Q: The target is a Haloferacaceae protein annotated as a Tat (twin-arginine translocation) pathway signal sequence.

Target sequence: MNRRRFLAALPLGFATGCLGASPFAPNPHPKRVFVAQVDPLPEEFEFRIDAEVRTETVTDDHPATLVLTATNGGDARPVSVATGKCSPFNRSRGRSDGGGLWLYRAGAEPGERPRNRWTRGGDGVRTHPAYGCAMREWAAGETRTYEYGVWDDERTDGYYEPGWYRWRLPVRVGTGEDEREAAWFLKLRVVDAE

Starting antibody Fv, numbered sequentially along each chain: VH: EVQLVESGGGLVQPGGSLRLSCAASGFNFIFYDTHWVRQAPGKGLEWVASISGFNFDTSYADSVKGRFTISADTSKNTAYLQMNSLRAEDTAVYYCARKHIFKGVTNKNKNPFYWGQGTLVTVSS VL: DIQMTQSPSSLSASVGDRVTITCRASQSIDNELAWYQQKPGKAPKLLIYSASILGSGVPSRFSGSRSGTDFTLTISSLQPEDFATYYCQQDYDLRWTFGQGTKVEIK

A model of the two together, with the target as the first chain:
Amino acid sequence: MNRRRFLAALPLGFATGCLGASPFAPNPHPKRVFVAQVDPLPEEFEFRIDAEVRTETVTDDHPATLVLTATNGGDARPVSVATGKCSPFNRSRGRSDGGGLWLYRAGAEPGERPRNRWTRGGDGVRTHPAYGCAMREWAAGETRTYEYGVWDDERTDGYYEPGWYRWRLPVRVGTGEDEREAAWFLKLRVVDAE
Amino acid sequence: EVQLVESGGGLVQPGGSLRLSCAASGFNFIFYDTHWVRQAPGKGLEWVASISGFNFDTSYADSVKGRFTISADTSKNTAYLQMNSLRAEDTAVYYCARKHIFKGVTNKNKNPFYWGQGTLVTVSS
Amino acid sequence: DIQMTQSPSSLSASVGDRVTITCRASQSIDNELAWYQQKPGKAPKLLIYSASILGSGVPSRFSGSRSGTDFTLTISSLQPEDFATYYCQQDYDLRWTFGQGTKVEIK
Repeated sequence: MNRRRFLAALPLGFATGCLGASPFAPNPHPKRVFVAQVDPLPEEFEFRIDAEVRTETVTDDHPATLVLTATNGGDARPVSVATGKCSPFNRSRGRSDGGGLWLYRAGAEPGERPRNRWTRGGDGVRTHPAYGCAMREWAAGETRTYEYGVWDDERTDGYYEPGWYRWRLPVRVGTGEDEREAAWFLKLRVVDAE
Repeated sequence: EVQLVESGGGLVQPGGSLRLSCAASGFNFIFYDTHWVRQAPGKGLEWVASISGFNFDTSYADSVKGRFTISADTSKNTAYLQMNSLRAEDTAVYYCARKHIFKGVTNKNKNPFYWGQGTLVTVSS
Repeated sequence: DIQMTQSPSSLSASVGDRVTITCRASQSIDNELAWYQQKPGKAPKLLIYSASILGSGVPSRFSGSRSGTDFTLTISSLQPEDFATYYCQQDYDLRWTFGQGTKVEIK
């Protein structure tokens, strides 16, 4: 429920020295995010989603960035990788399982950033009305790229708490009795930066 | 066979608590959003709460926010509605509903919505 | 929240009549609207989803249509078993909302 670790209590409060400011904790603000695991769709789907963290570090100037690349390896056919808006992990589905991180599409405006942290400020409702994005035709070999900022979840205490964070993405291919559906899984790891 | 079965309804005094369960069979939890919908005697349908199968996002009607909590146990394919600080106006039949998460046209032989039979909650002195 | 305005609140009709029930959304919801039939003491039964797609096992005399934010349920030839209350419902997001219902009485 609450995912806070007290590791995220203040940035180093101690001055440098043998006791309080050892090199092992020089800057608790910087974090690193990287892909820990991708569970691909079943091979018979002939549909692949690759994940890459393009910018691994979280700094005052930028969050980490995630890039998903989806490829239809089969014949032209209807495919859905979305459950609301016409992209994976729309705003209503961008939260990690159990909370802790949010994925926001590049160019999204998630809200105010208190203290220049990558945490959505304000008290607005996180559920957003969205157009339905039903299946659409994907050409054979068609590739689409989706870019996200990896943000801290304002509903959990702390700031990019070190740990593991999971997302599930439902994918549907085909129509009628040929319709198949499965989940694609992504796991990100957050660690303190050196 | 697809089934949703609600349980846990009953008579409770104002200020009391009840926990409703919605047990499902024939569903893969991660492909459905689960909703609680209630109907007071002689009244229409009122949405109460929802939980997403994919990221466990929750939403609550304003009338129950802060008093009700929706949760799920994916290993049991079961959703729960914890109802605290119950009031007379919470008296209703409570339905569990599930909606398949994919929008648009689905298999011609399947419905995207499923409903349980309902369970009666009566809040009375 | 998305408001669903349903009309009429009740109507009386004879077997064989064409019946039309309307529902208007307070904002665009694309085609994310369902119609339900509910008989006394029973759970709602899905009739139409995605504005116009007939639910599995639902008789073809039921149909749905959309024009912008206005949605219509039509029963082309009312049957005795169609005596019920009908609801529209948006499923555009997790926060569902329902119309207030239309009671159809058969004379």

A: Every structure and outcome here is a prediction, and none rests on measured binding.

Q: What does heavy-chain Phe31→Ile do?

A: Predicted affinity falls sharply. In the parent, the best design so far, this CDR-H1 ring rests against target Pro170, Glu181 and Ala182. The mutant has no reliable pose, suggesting that a smaller, branched side chain cannot replace that broad surface.

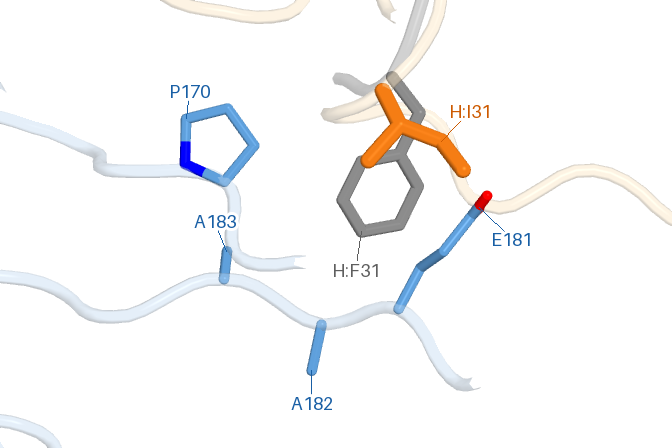
Heavy-chain Phe31→Ile near target Pro170, Glu181 and Ala182, with the old side chain gray, the new one orange and the target blue. Throughout, dashed lines are the polar contacts of just the one model drawn; only those that persist from model to model count as bonds in the text.

Q: And heavy-chain Asp57→Arg?

A: It comes out far behind in the prediction. Asp57, in CDR-H2, only grazes target Ser92 and Arg95. Arginine leaves the binding mode uncertain, plausibly because it brings positive charge toward Arg95 and nearby Arg155.

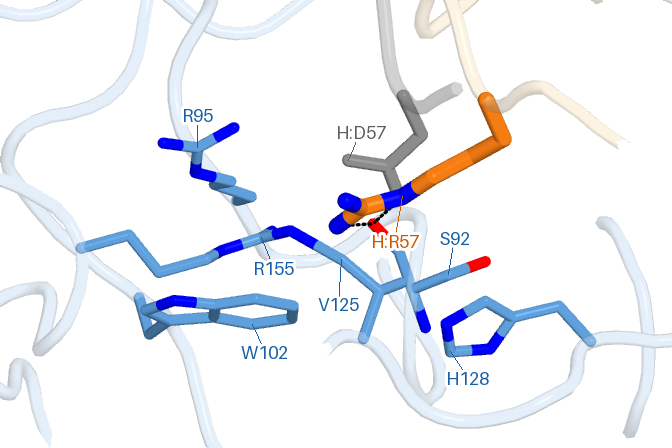
Heavy-chain Asp57→Arg near target Ser92, Arg95 and Arg155.

Q: How does heavy-chain Phe102→Lys fare?

A: The modelled interface deteriorates badly. This CDR-H3 ring lies against target Ser80, Pro170, Val171, Arg172 and Glu181. Lysine gives no dependable pose, probably because its charge is poorly accommodated in a partly nonpolar site beside Arg172.

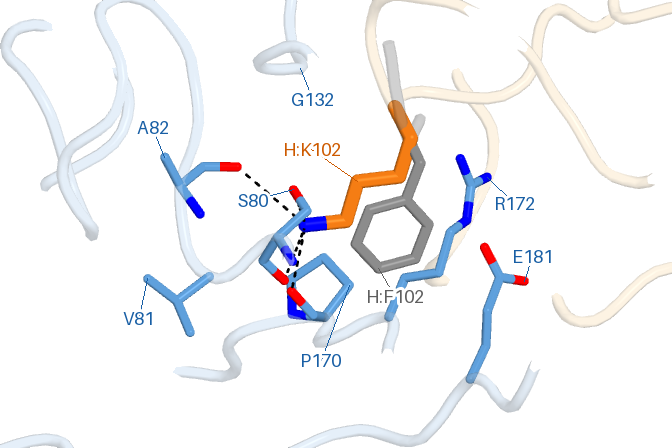
Heavy-chain Phe102→Lys near target Ser80, Pro170 and Arg172.

Q: What about light-chain Tyr92→Lys?

A: Predicted affinity falls. The CDR-L3 tyrosine only brushes target Pro129, Ala130 and Tyr131, yet the mutant cannot be placed with confidence. Such faint contacts do little to explain the loss.

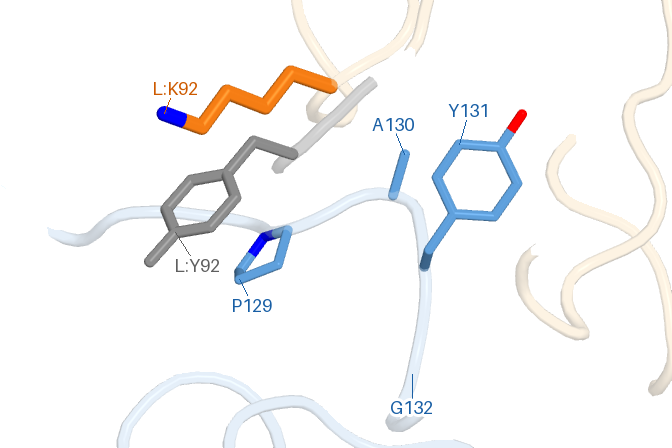
Light-chain Tyr92→Lys near target Pro129, Ala130 and Tyr131.

Q: What happens with heavy-chain Phe102→Met?

A: It comes out about level in the prediction, and the parent stays. Methionine keeps target Ser80, Pro170 and Arg172, trading Val171 and Glu181 for Val81. Heavy-chain His100 gains a hydrogen bond to target Arg172 as heavy-chain Lys103 loses one. An uncharged, flexible side chain apparently fills the site adequately.

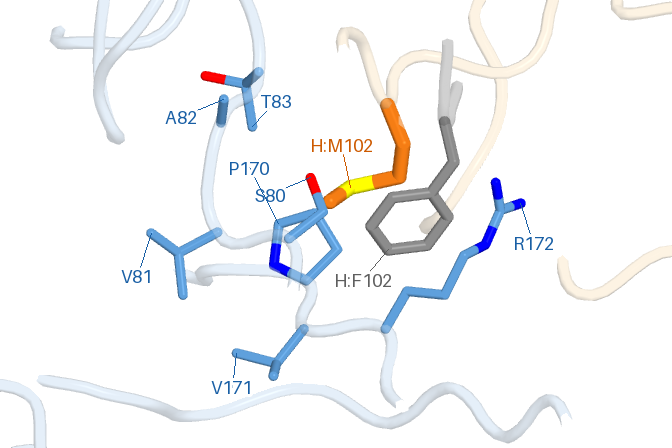
Heavy-chain Phe102→Met near target Ser80, Val81, Pro170 and Arg172.

Q: And heavy-chain Phe54→Ser, in CDR-H2?

A: The modelled interface improves, and this becomes the parent. Serine gives up packing on target Arg168 and Leu169 but keeps the Pro170 contact and the backbone hydrogen bond to Arg168. Heavy-chain Asn55 gains a hydrogen bond to the target Arg95 backbone, and heavy-chain Ile101 now meets target Arg93. Removing bulk may let these neighbours settle closer.

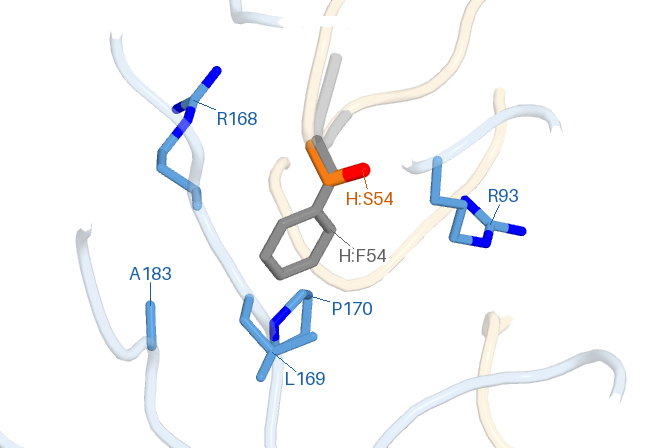
Heavy-chain Phe54→Ser near target Arg168, Leu169 and Pro170.

Q: What follows from heavy-chain Asn55→Lys?

A: A large fall in predicted affinity. Asn55 hydrogen-bonds to the backbone of target Ser92 and Arg95, whereas the mutant finds no convincing pose. Lysine is probably too long to reproduce those bonds, and it adds positive charge beside an arginine-rich loop.

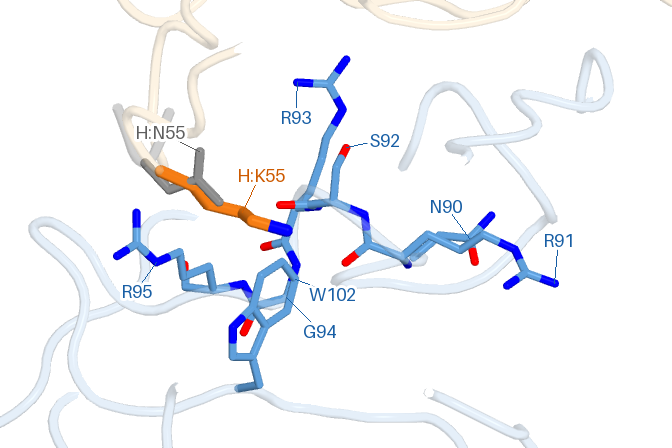
Heavy-chain Asn55→Lys, overlaid on the parent's pose, near target Ser92, Arg93 and Arg95.

Q: Where does heavy-chain Ser54→Ala land?

A: Behind the parent in the prediction. The backbone hydrogen bond to target Arg168 survives, but the Pro170 contact goes. Smallness alone seems insufficient, and serine's hydroxyl may supply a little useful reach or polarity.

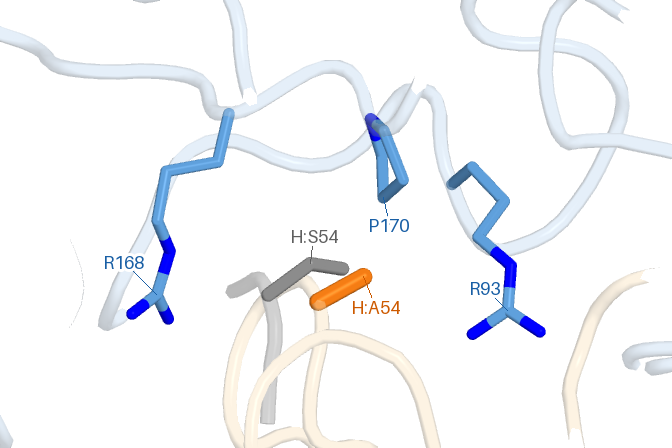
Heavy-chain Ser54→Ala near target Arg168 and Pro170.

Q: And the step to heavy-chain Asp57→Glu?

A: Predicted affinity is essentially unchanged, so aspartate stays. In this parent Asp57 forms salt bridges with target Arg95 and Arg155, and the longer acid preserves them. Heavy-chain Thr106 gains a hydrogen bond to target Glu179, while heavy-chain Ile101 loses touch with target Arg93.

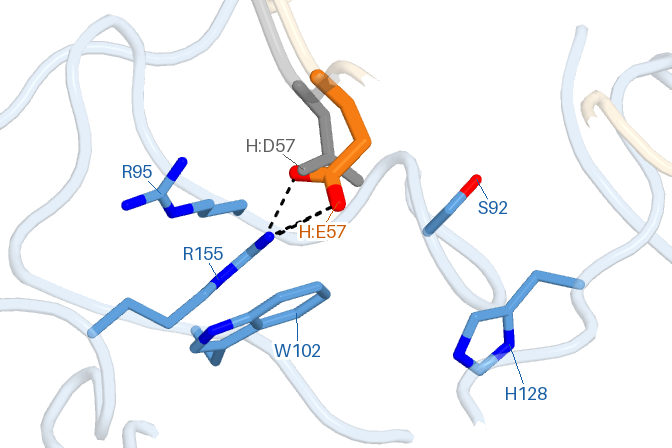
Heavy-chain Asp57→Glu near target Arg95 and Arg155.

Q: What does heavy-chain Thr106→Lys do?

A: The modelled interface deteriorates. The CDR-H3 threonine sits against target Glu179, but lysine makes no lasting contact, despite its complementary charge. Light-chain Tyr92 also loses its packing on target Tyr131. The compact threonine may simply fit better.

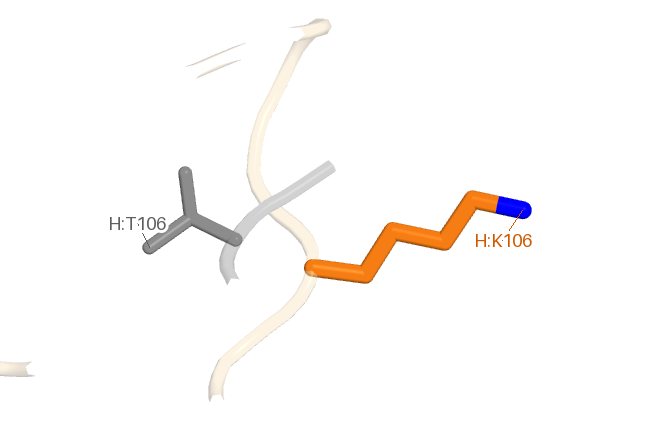
Heavy-chain Thr106→Lys, with the parent overlaid on the new pose and no target residue close enough to draw.

Q: How about heavy-chain Phe31→Asn?

A: It comes out far behind in the prediction. The ring's packing on target Pro170, Glu181 and Ala182 gives way to an uncertain pose. With isoleucine also faring poorly, the likely need is a large, flat side chain.

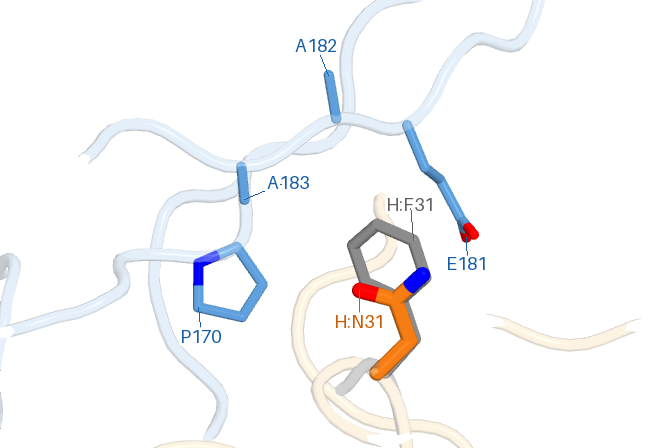
Heavy-chain Phe31→Asn, overlaid on the parent's pose, near target Pro170, Glu181 and Ala182.

Q: And heavy-chain Ser54→Trp?

A: Predicted affinity falls. Tryptophan keeps serine's contacts, adds packing on target Thr83, Arg93 and Arg168, and hydrogen-bonds to the Arg168 backbone. However, heavy-chain Asn55 loses its bond to target Ser92, and heavy-chain Ile101 its contact with target Arg93. Bulk here seems to come at the neighbours' expense.

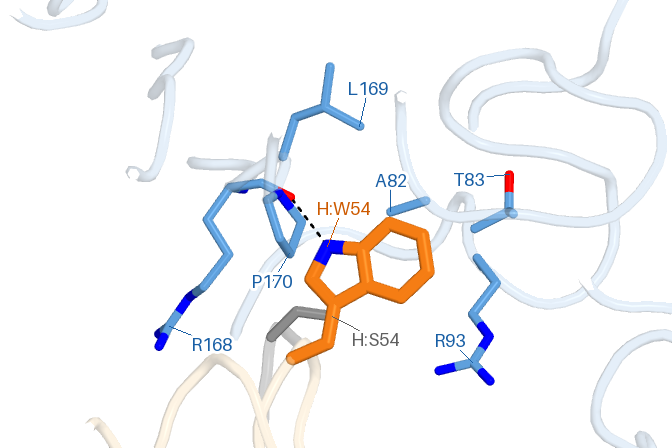
Heavy-chain Ser54→Trp near target Thr83, Arg93, Arg168 and Pro170.

Q: What comes of light-chain Asp30→Asn?

A: The modelled interface holds about steady, and the mutation is not kept. This CDR-L1 aspartate has no persistent contact, and asparagine only skims target Tyr131. Charge appears to matter little at this edge.

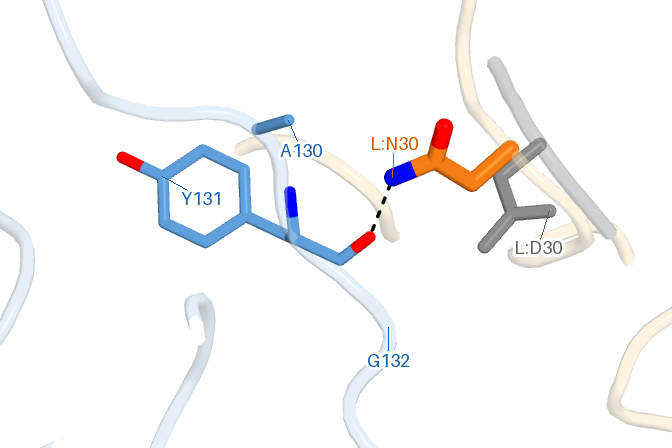
Light-chain Asp30→Asn near target Tyr131.

Q: How does heavy-chain Phe102→Tyr fare?

A: Predicted affinity rises sharply, making this the new parent. The ring keeps target Ser80 and Pro170, exchanges Val171, Arg172 and Glu181 for Val81, Ala82 and Thr83, and hydrogen-bonds to the Pro170 backbone. The hydroxyl probably anchors it while preserving the uncharged bulk this site accepts. Nearby, heavy-chain Ile30 gains packing on target Pro170, though heavy-chain His100 loses its bond to target Glu181.

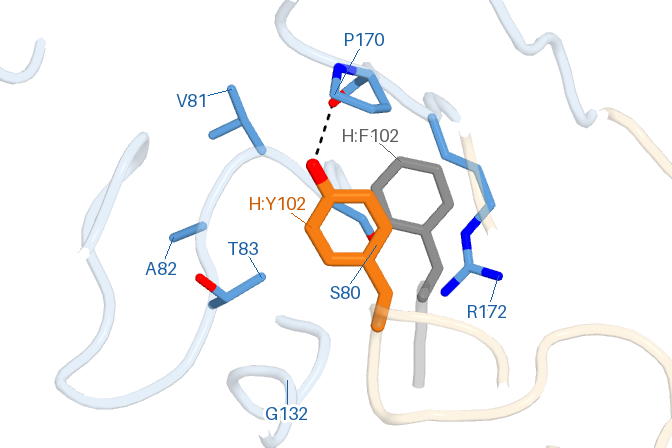
Heavy-chain Phe102→Tyr near target Ser80, Val81, Ala82, Thr83 and Pro170.

Q: And heavy-chain Ile101→Gly?

A: The modelled interface deteriorates severely. Ile101 lies against target Arg93 and Pro170, and without it no trustworthy pose emerges. Glycine removes that packing and may also loosen the loop that presents heavy-chain Tyr102.

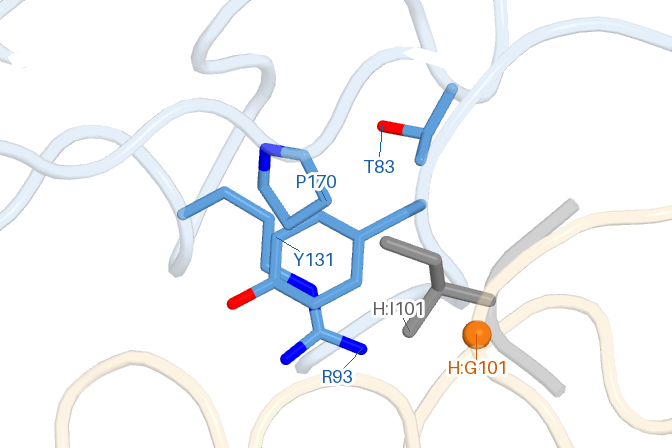
Heavy-chain Ile101→Gly near target Arg93 and Pro170.

Q: What happens with heavy-chain Asp57→Tyr?

A: It comes out ahead in the prediction and is carried forward. The salt bridges give way to packing on target Ser92, Arg95, Trp102 and Arg155, with a hydrogen bond to Arg155. Heavy-chain His35 and Thr58 gain hydrogen bonds to target Tyr131 and Arg155 respectively, while heavy-chain Phe56 leaves target Arg168. Aromatic rings can lie favorably against arginines, which may explain why negative charge is dispensable.

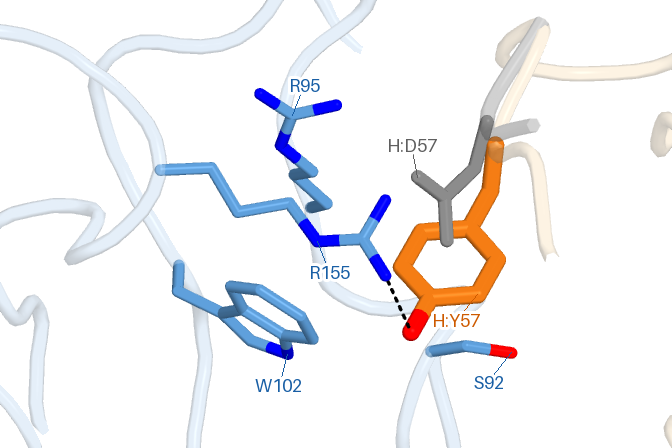
Heavy-chain Asp57→Tyr near target Ser92, Arg95, Trp102 and Arg155.

Q: What does heavy-chain Asn55→Lys do in this parent?

A: Predicted affinity again falls steeply. Asn55 still bonds to the backbone of target Ser92 and Arg95, and lysine again leaves the pose unresolved. The short amide seems just as necessary with the tyrosines in place.

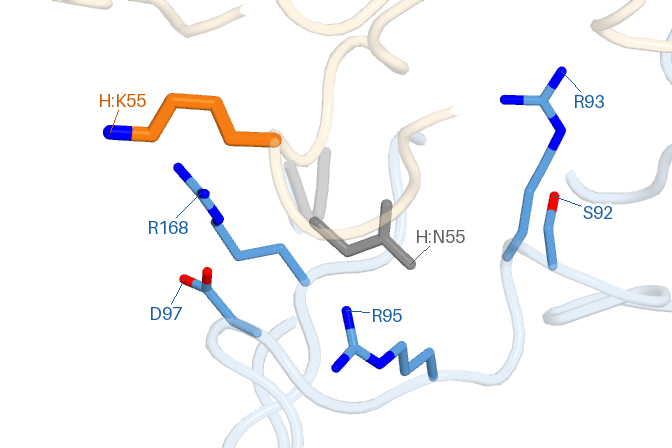
Heavy-chain Asn55→Lys, overlaid on the parent's pose, near target Ser92, Arg93 and Arg95.

Q: Which design is best overall?

A: The one carrying heavy-chain Phe54→Ser/Asp57→Tyr/Phe102→Tyr. It comes out far ahead of the start in the prediction, with a confidently modelled interface.

Final sequence: VH: EVQLVESGGGLVQPGGSLRLSCAASGFNFIFYDTHWVRQAPGKGLEWVASISGSNFYTSYADSVKGRFTISADTSKNTAYLQMNSLRAEDTAVYYCARKHIYKGVTNKNKNPFYWGQGTLVTVSS VL: DIQMTQSPSSLSASVGDRVTITCRASQSIDNELAWYQQKPGKAPKLLIYSASILGSGVPSRFSGSRSGTDFTLTISSLQPEDFATYYCQQDYDLRWTFGQGTKVEIK

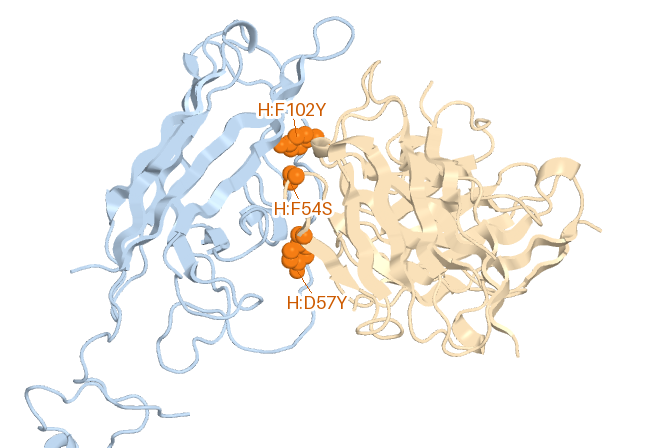
The whole final complex, with the target pale blue, the binder pale orange and the side chains changed from the start as orange spheres.

Q: What does this target want from a binder?

A: The predictions favor close packing around target Pro170, supplied by an aromatic ring at heavy-chain 31, a nonpolar side chain at heavy-chain 101 and a tyrosine at heavy-chain 102 that also bonds to the target backbone.

In heavy-chain CDR-H2, they favor a small serine at 54, an asparagine at 55 reaching the backbone of target Ser92 and Arg95, and a tyrosine at 57 against target Arg95, Trp102 and Arg155, where an acid is second best. Heavy-chain Thr106 and light-chain Tyr92 are worth keeping at the edges.

They disfavor positive charge at heavy-chain 55, 57, 102 and 106 and light-chain 92, smaller side chains at heavy-chain 31 and 101, and bulky rings at heavy-chain 54, where extra contacts appear to cost the neighbours theirs.